Edits to a minibinder against a DUF2059 domain-containing protein

The target is a DUF2059 domain-containing protein from Cytophagales.

Target sequence: MKYFWILTVGLALTAPLAQAQSTTPATGGAPAPAVPISAGQRKAAEELLTAANSEQNLAVTIDRMLASQIEQNPGMKAVEPEMRAYITKYMSWSAMKEDMVQLYAREFTEKELKELAKFYQTPIGRKTIEKMPQLMGASMEIGQRRMQEHLPELQQAIAEKMKTQAPTDVK

Starting binder: GITKEELERMRDEFRDYLERAHNGQLLAIAIHRGALSDEEFDRVTRRFQKLLQQIMDIFNENIPKLP

This is the structural model for those sequences.
Amino acid sequence: MKYFWILTVGLALTAPLAQAQSTTPATGGAPAPAVPISAGQRKAAEELLTAANSEQNLAVTIDRMLASQIEQNPGMKAVEPEMRAYITKYMSWSAMKEDMVQLYAREFTEKELKELAKFYQTPIGRKTIEKMPQLMGASMEIGQRRMQEHLPELQQAIAEKMKTQAPTDVK
Amino acid sequence: GITKEELERMRDEFRDYLERAHNGQLLAIAIHRGALSDEEFDRVTRRFQKLLQQIMDIFNENIPKLP
Repeated sequence: MKYFWILTVGLALTAPLAQAQSTTPATGGAPAPAVPISAGQRKAAEELLTAANSEQNLAVTIDRMLASQIEQNPGMKAVEPEMRAYITKYMSWSAMKEDMVQLYAREFTEKELKELAKFYQTPIGRKTIEKMPQLMGASMEIGQRRMQEHLPELQQAIAEKMKTQAPTDVK
Repeated sequence: GITKEELERMRDEFRDYLERAHNGQLLAIAIHRGALSDEEFDRVTRRFQKLLQQIMDIFNENIPKLP
């Protein structure tokens, strides 16, 4: 499915953050040029990401995702140590921190990163950090509920497609 | 027309997409915003697993109807 690979890149790492932190329209469709990262820009991005994220939060989430996978697919328990080692090696905070710092530094200047960090230290900024995970989780549940409520429509669409795709008759 | 193999492939690709989107959103929240509480994580995950199974059932009910 050619459409499938486009959707698999659709991890929403940027969309919820962009809506919460950006009031400007996206720049034109051209890719951003490579931007050298200054020491100040790096430090500002690290401080921003530390304020909004922690090694503990990611580690807990990974542990629970693995447990859920094994619960759904008990055969995977036999390879849990190998799966955990792989994920820890490449998706722990220590493994991803530099990539996340560069991601933010490519989108924001040092001044903007400092302004965001100051915002998150205000009372409303701290409330935003506290509430945003809950709001995003609730948004996931809303989407899941809406899909569940409309499953009969999906079933009908597939059934209709199959009626119009009957095999060629042998005469 | 659509074959049994094609519908099976679509089912498997859609499952894969939904699982990656769900897991990716959980990781994105953890990286950028903070971890969900235990209650929130369990509720979101159980709802997803139920929804995913219902979608797979729709495909699996129709696949045997193809020659």

All structures here are predictions, and every outcome is computed from them rather than measured.

1. The edit is Val44→Gln, in the binder's second helix. The valine rests against the target's Gly137, Met140 and Glu141, and its backbone hydrogen-bonds to the target's Gln144. This mutant scores below the starting design and yields no reliable binding pose. A compact nonpolar side chain probably suits this spot better than a longer, polar one.

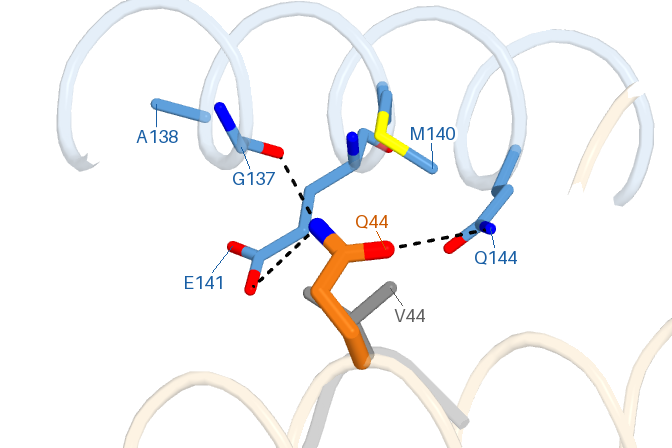
Val44→Gln near target Gly137, Met140, Glu141 and Gln144, with the old side chain gray, the new one orange and target residues blue. The close-ups each come from a single predicted structure, whose polar contacts are dashed; a bond that most other predictions lack is treated as absent in the text.

2. This mutant combines Ile2→Thr, Ala30→Gln and Ile58→Phe. Ile2 grazes target Gln165, Ala30 in the first helix meets target Asn57 and Thr61, and Ile58 in the second lies along target Leu151, Leu154 and Gln155. Predicted affinity falls sharply, and the binder's placement becomes uncertain. Either enlarged side chain could crowd the interface, but their effects cannot be separated here.

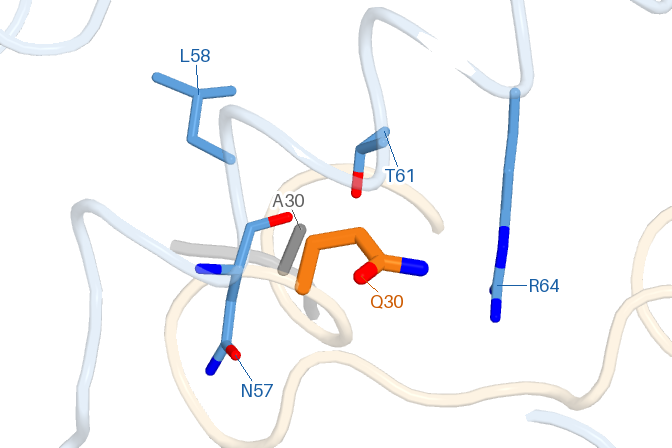
Ala30→Gln with target Asn57, Leu58, Thr61 and Arg64.

3. Next come Gln25→Val, Arg43→Lys and Glu61→Gln. Gln25 touches target Met140, Arg43 forms a salt bridge with target Glu141, and Glu61 hydrogen-bonds to target Gln155. The combination ranks lower than the starting design. Val25 still reaches Met140, but Lys43 touches Glu141 without the salt bridge and Gln61 only brushes Gln155. The lost polar interactions may explain the drop.

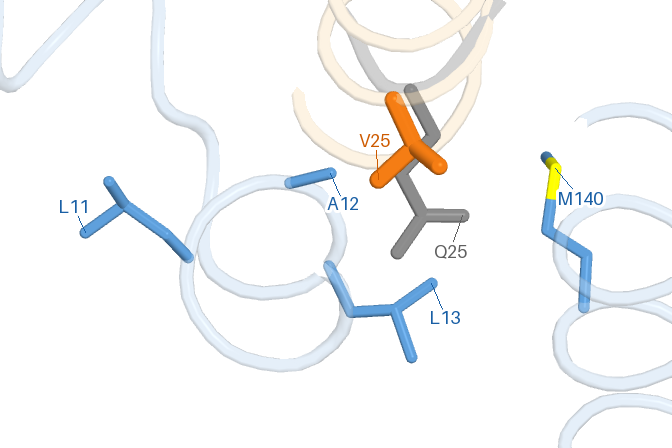
Gln25→Val with target Leu11, Ala12, Leu13 and Met140.

4. The edits are Met10→Arg, Ala30→His and Gly34→Asn. Met10 has no lasting target contact, Ala30 sits against target Asn57 and Thr61, and Gly34, in the loop between the helices, skims target Ala52, Asn57 and Pro133. The result is a large predicted loss, with no dependable pose. Histidine may be too bulky, or the turn may need glycine's flexibility.

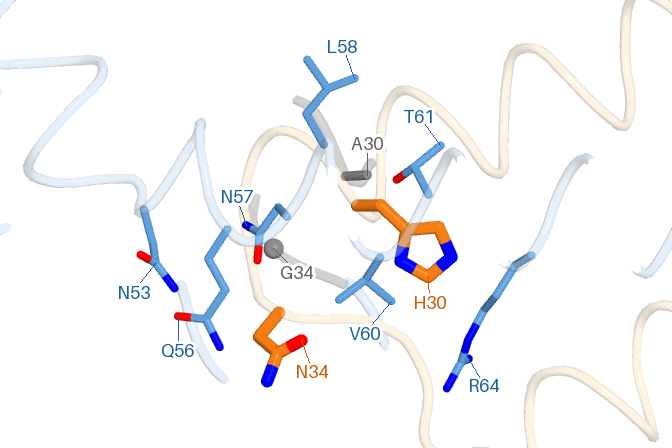
Ala30→His and Gly34→Asn near target Asn53, Asn57, Thr61 and Arg64.

5. Leu27→Tyr changes a first-helix residue that contacts the target's Met65 and Met91. The calculation strongly favors it, and it becomes the best design so far. Tyr27 keeps both contacts, reaches target Leu58 and hydrogen-bonds to the backbone of Met91. Nearby, binder Ile31 picks up target Trp93 and binder His32 picks up target Met100. The ring likely fills this hydrophobic site more fully, while the hydroxyl anchors it.

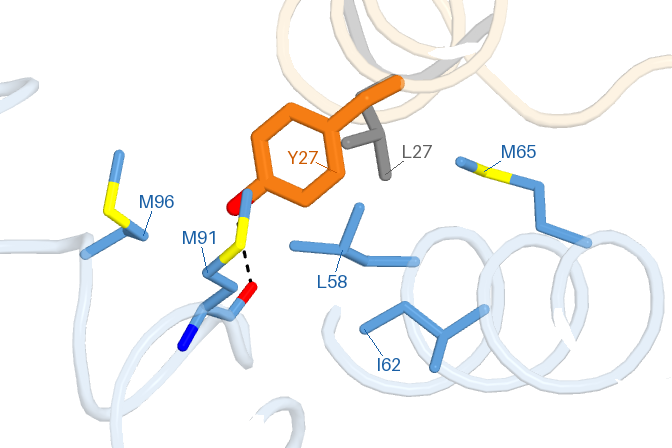
Leu27→Tyr among target Leu58, Ile62, Met65, Met91 and Met96.

6. With Tyr27 carried forward, the edits are Ala35→Leu, Arg43→Lys and Val44→Asn. Ala35 touches target Asn57, Arg43 pairs with target Glu141, and Val44 lies against target Met140 and Glu141. The mutant scores far below the best design so far. The binder shifts: Leu35 adds target Val60 and Arg64, Asn44 hydrogen-bonds to target Gln144 and the Gly137 backbone, and Lys43 loses steady contact. The new interactions apparently fail to make up for the lost salt bridge and altered fit.

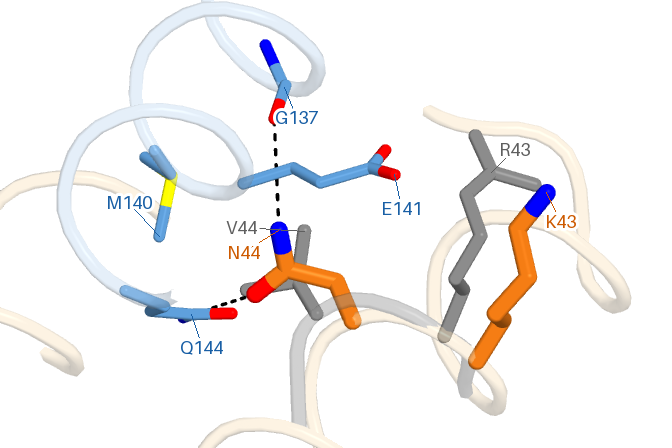
Val44→Asn and Arg43→Lys with target Gly137, Met140, Glu141 and Gln144.

7. This mutant carries Glu13→Phe, Ile31→Leu and Ile58→Gln. Glu13 has no regular partner on the target, Ile31 nestles among target Leu58, Trp93, Met96 and Met100, and Ile58 meets target Leu151, Leu154 and Gln155. It ranks much lower, and no trustworthy complex emerges. Reshaping one hydrophobic contact while making another polar could account for that.

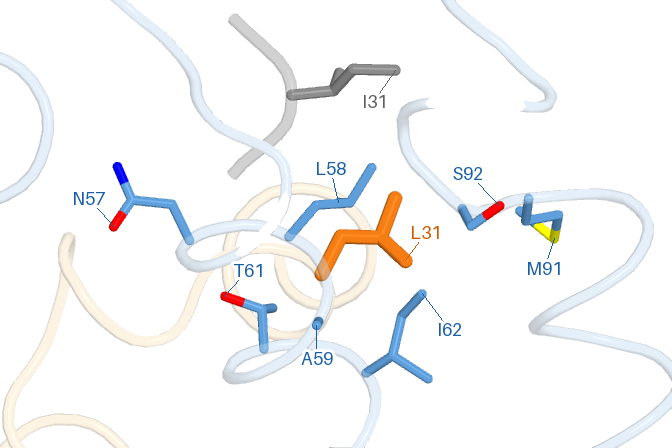
Ile31→Leu, laid onto the earlier design's pose, near target Asn57, Leu58, Thr61 and Met91.

8. Three loop positions change: Ala35→Leu, Leu36→Phe and Leu66→Lys. Ala35 contacts target Asn57, Leu36 touches target Pro133 and hydrogen-bonds through its backbone to target Arg64, and Leu66 meets target Met162. Predicted affinity falls steeply, leaving the pose unresolved. The connecting loop may lack room for both larger residues, and lysine is probably a poorer partner for methionine.

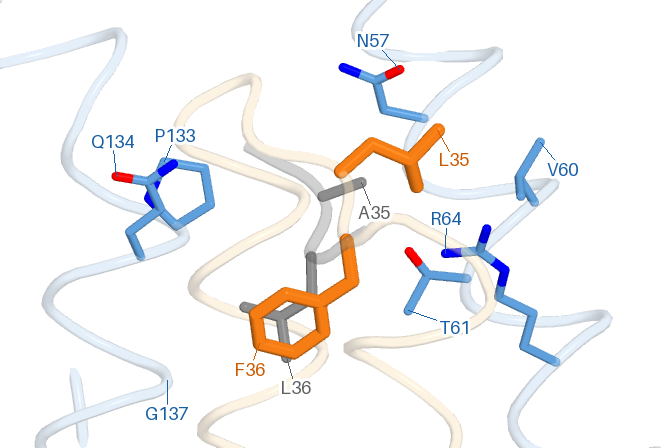
Leu36→Phe and Ala35→Leu near target Asn57, Val60, Arg64 and Pro133.

9. Leu26→Phe alters a first-helix residue that bridges the target's Met65 and Met140. This edit is heavily disfavored by the calculation, which cannot place the binder with confidence. Both side chains are hydrophobic, so the likely problem is shape: a broad, rigid ring may fit poorly between the methionines.

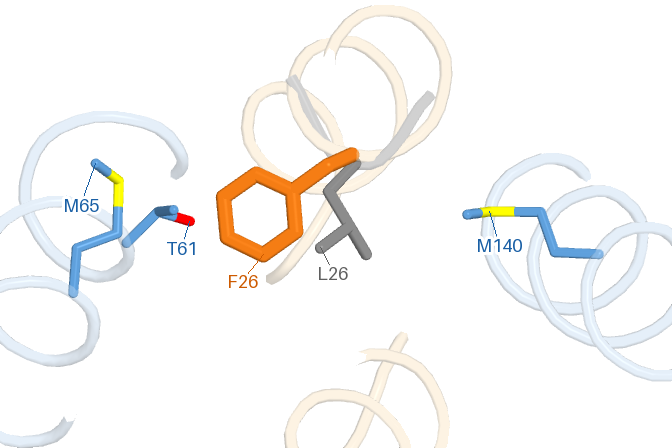
Leu26→Phe with target Thr61, Met65 and Met140.

10. Gly1→Ser sits at the binder's N-terminus, where glycine makes only glancing contact with target Gln165. Predicted affinity is essentially unchanged, and the edit is not kept. Serine makes the same faint contact, suggesting that this side chain matters little.

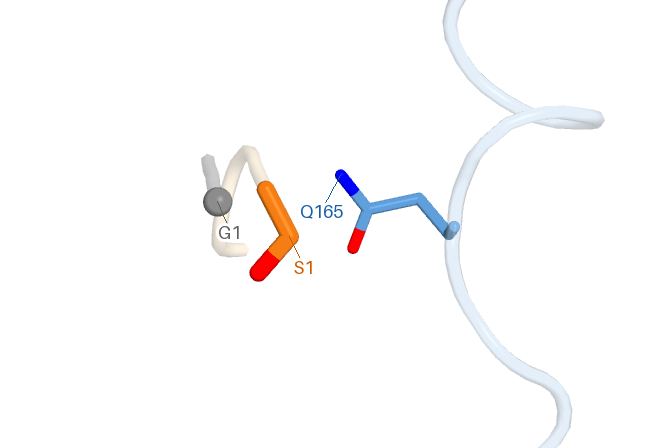
Gly1→Ser beside target Gln165.

11. Leu18→Gln replaces a first-helix leucine that just brushes target Met147. A large predicted loss follows, with no credible pose. So slight a contact does not explain it. The leucine may instead help hold the binder's own helices together.

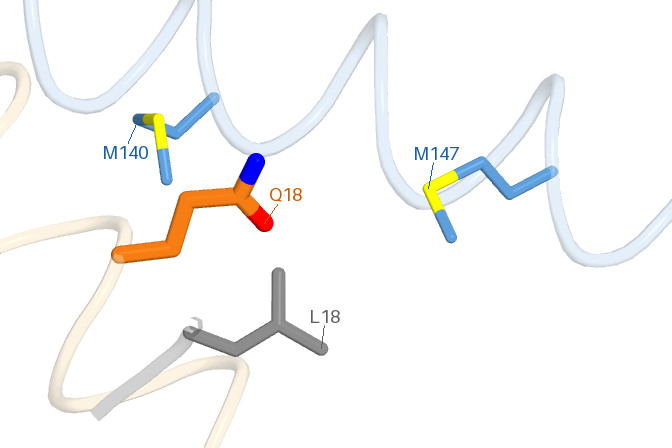
Leu18→Gln near target Met140 and Met147.

12. The edit is Leu26→Tyr, at the leucine spanning target Met65 and Met140. This mutant scores well below the best design so far. Tyrosine reaches both methionines, but the binder moves, and its Ile31 loses target Met96 and trades a backbone hydrogen bond with target Asn53 for one with Ser54. Together with the phenylalanine result, this suggests that a ring here disturbs the neighboring fit.

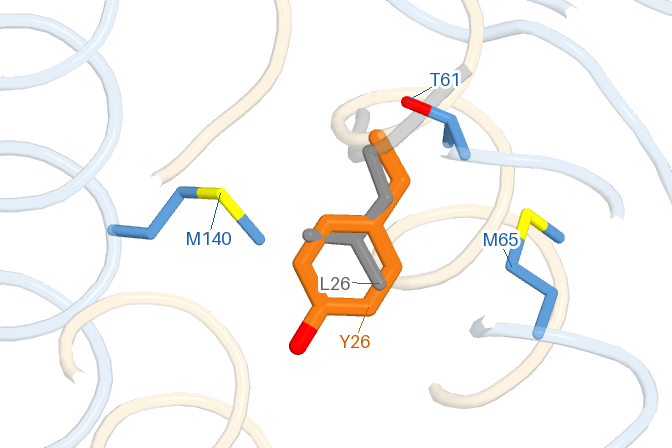
Leu26→Tyr with target Thr61, Met65 and Met140.

13. Leu7→Val, His22→Met and Phe48→Tyr are made together. Leu7 contacts target Met162, His22 grazes target Met140 and Gln144, and Phe48 lightly meets Gln144. The mutant ranks far lower, and its binding mode is undetermined. These modest contacts offer no clear explanation, though the binder's internal packing could be affected.

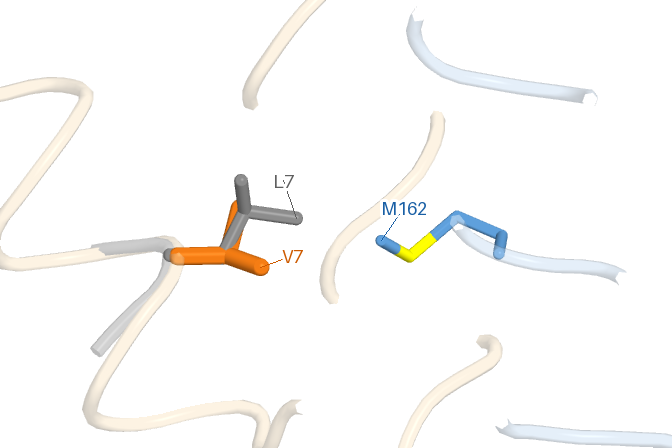
Leu7→Val, laid onto the earlier design's pose, beside target Met162.

14. Here the edits are Asp16→Pro, Ile31→Trp and Phe41→Tyr. Asp16 makes no consistent target contact, Ile31 occupies the pocket of target Leu58, Trp93, Met96 and Met100, and Phe41 leans on target Arg64 and Met65. The calculation strongly disfavors the set and finds no convincing pose. Proline could disrupt the first helix and tryptophan could overfill the pocket, but neither is tested alone.

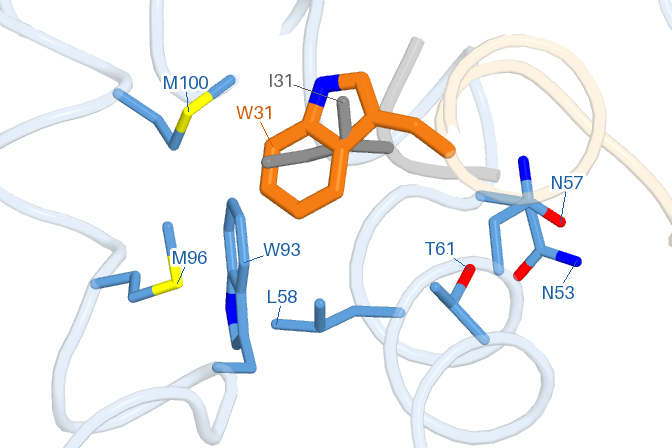
Ile31→Trp among target Leu58, Trp93, Met96 and Met100.

15. This mutant has Asn23→Gly, Arg33→Ala and Gln49→Asn. Asn23 touches target Met65, Arg33 lies across target Met132, Pro133 and Met136, and Gln49 meets target Gln72. Predicted affinity rises, making this the best design so far, and all three edits stay. Gly23 hardly reaches Met65, Ala33 keeps Met132 and Pro133, and Asn49 keeps Gln72. No added contact explains the gain. Removing a charge from a nonpolar patch may help, but no single edit can be credited.

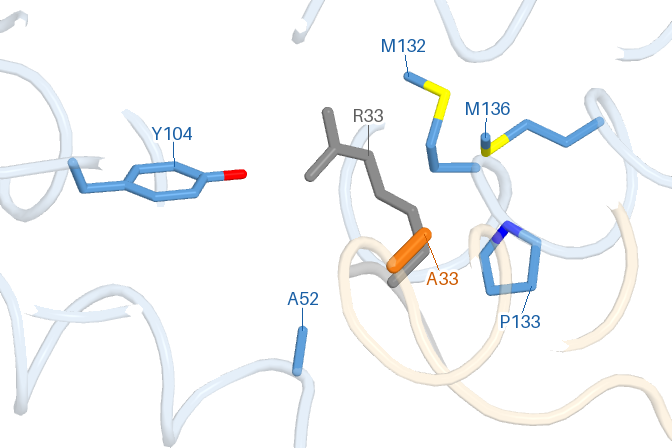
Arg33→Ala near target Tyr104, Met132, Pro133 and Met136.

16. Ala30→Gln is now made alone on that design, where the alanine sits against target Leu58 and Thr61. The mutant ranks much lower. Gln30 hydrogen-bonds to target Arg64, but binder Leu26 loses target Met65, and binder Tyr27 loses both Leu58 and its bond to the target's Met91 backbone. The larger side chain seems to push the helix out of its seat, consistent with the earlier mutants carrying glutamine or histidine here.

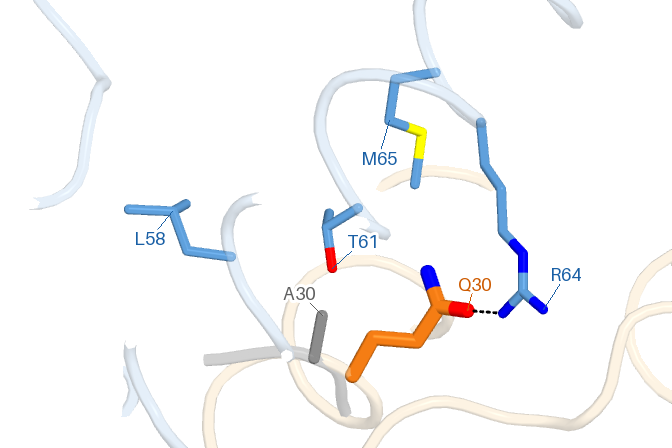
Ala30→Gln with target Leu58, Thr61, Arg64 and Met65.

17. The edits are Leu18→Arg, Leu51→Glu and Glu61→Leu. Leu18 has no steady partner on the target, Leu51 is surrounded by target Gln144, Met147, Gln148 and Leu151, and Glu61 skims target Gln155. The predicted loss is large, and no pose can be trusted. Burying a charge at 51 is a plausible cause, as is losing Leu18, whose replacement alone was already costly.

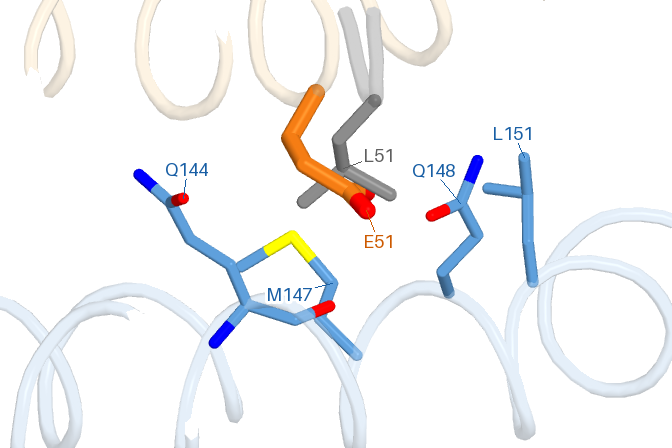
Leu51→Glu among target Gln144, Met147, Gln148 and Leu151.

The best design overall is mutant 15, which carries Asn23→Gly, Leu27→Tyr, Arg33→Ala and Gln49→Asn. It scores far above the starting design, and its interface is predicted with confidence.

Final binder: GITKEELERMRDEFRDYLERAHGGQLYAIAIHAGALSDEEFDRVTRRFNKLLQQIMDIFNENIPKLP

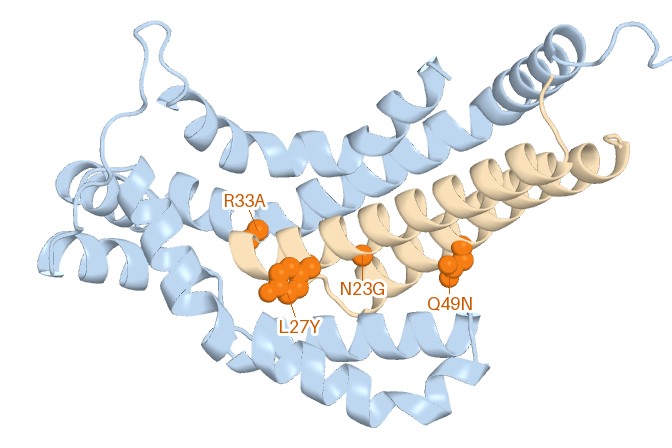
The final complex, with the target pale blue, the binder pale orange and side chains that differ from the start as orange spheres.

The predictions favor a closely fitted hydrophobic face on the binder's first helix. Position 27 benefits from tyrosine, which contacts target Leu58 and hydrogen-bonds to the target's Met91 backbone. Position 26 prefers leucine to an aromatic ring between target Met65 and Met140, and position 30 does best as a small alanine. Ile31 fills the pocket by target Trp93 and Met100, while His32 hydrogen-bonds to target Tyr104.

On the second helix, the predictions favor compact, nonpolar Val44. The models also place binder Leu51, Ile55, Ile58 and Phe59 along the target's hydrophobic stretch from Met147 to Ile158, with salt bridges from binder Arg43 and Arg47 to target Glu141 and from binder Asp38 to target Arg64. Support for keeping Ile31, Arg43, Leu51 and Ile58 comes only from combined edits, as does support for the smaller residues at 23, 33 and 49.

The calculations argue against rings at 26, bulk at 30 and polar replacements for Leu18 or Val44. A new hydrogen bond is unlikely to raise predicted affinity if making it disturbs the surrounding hydrophobic fit.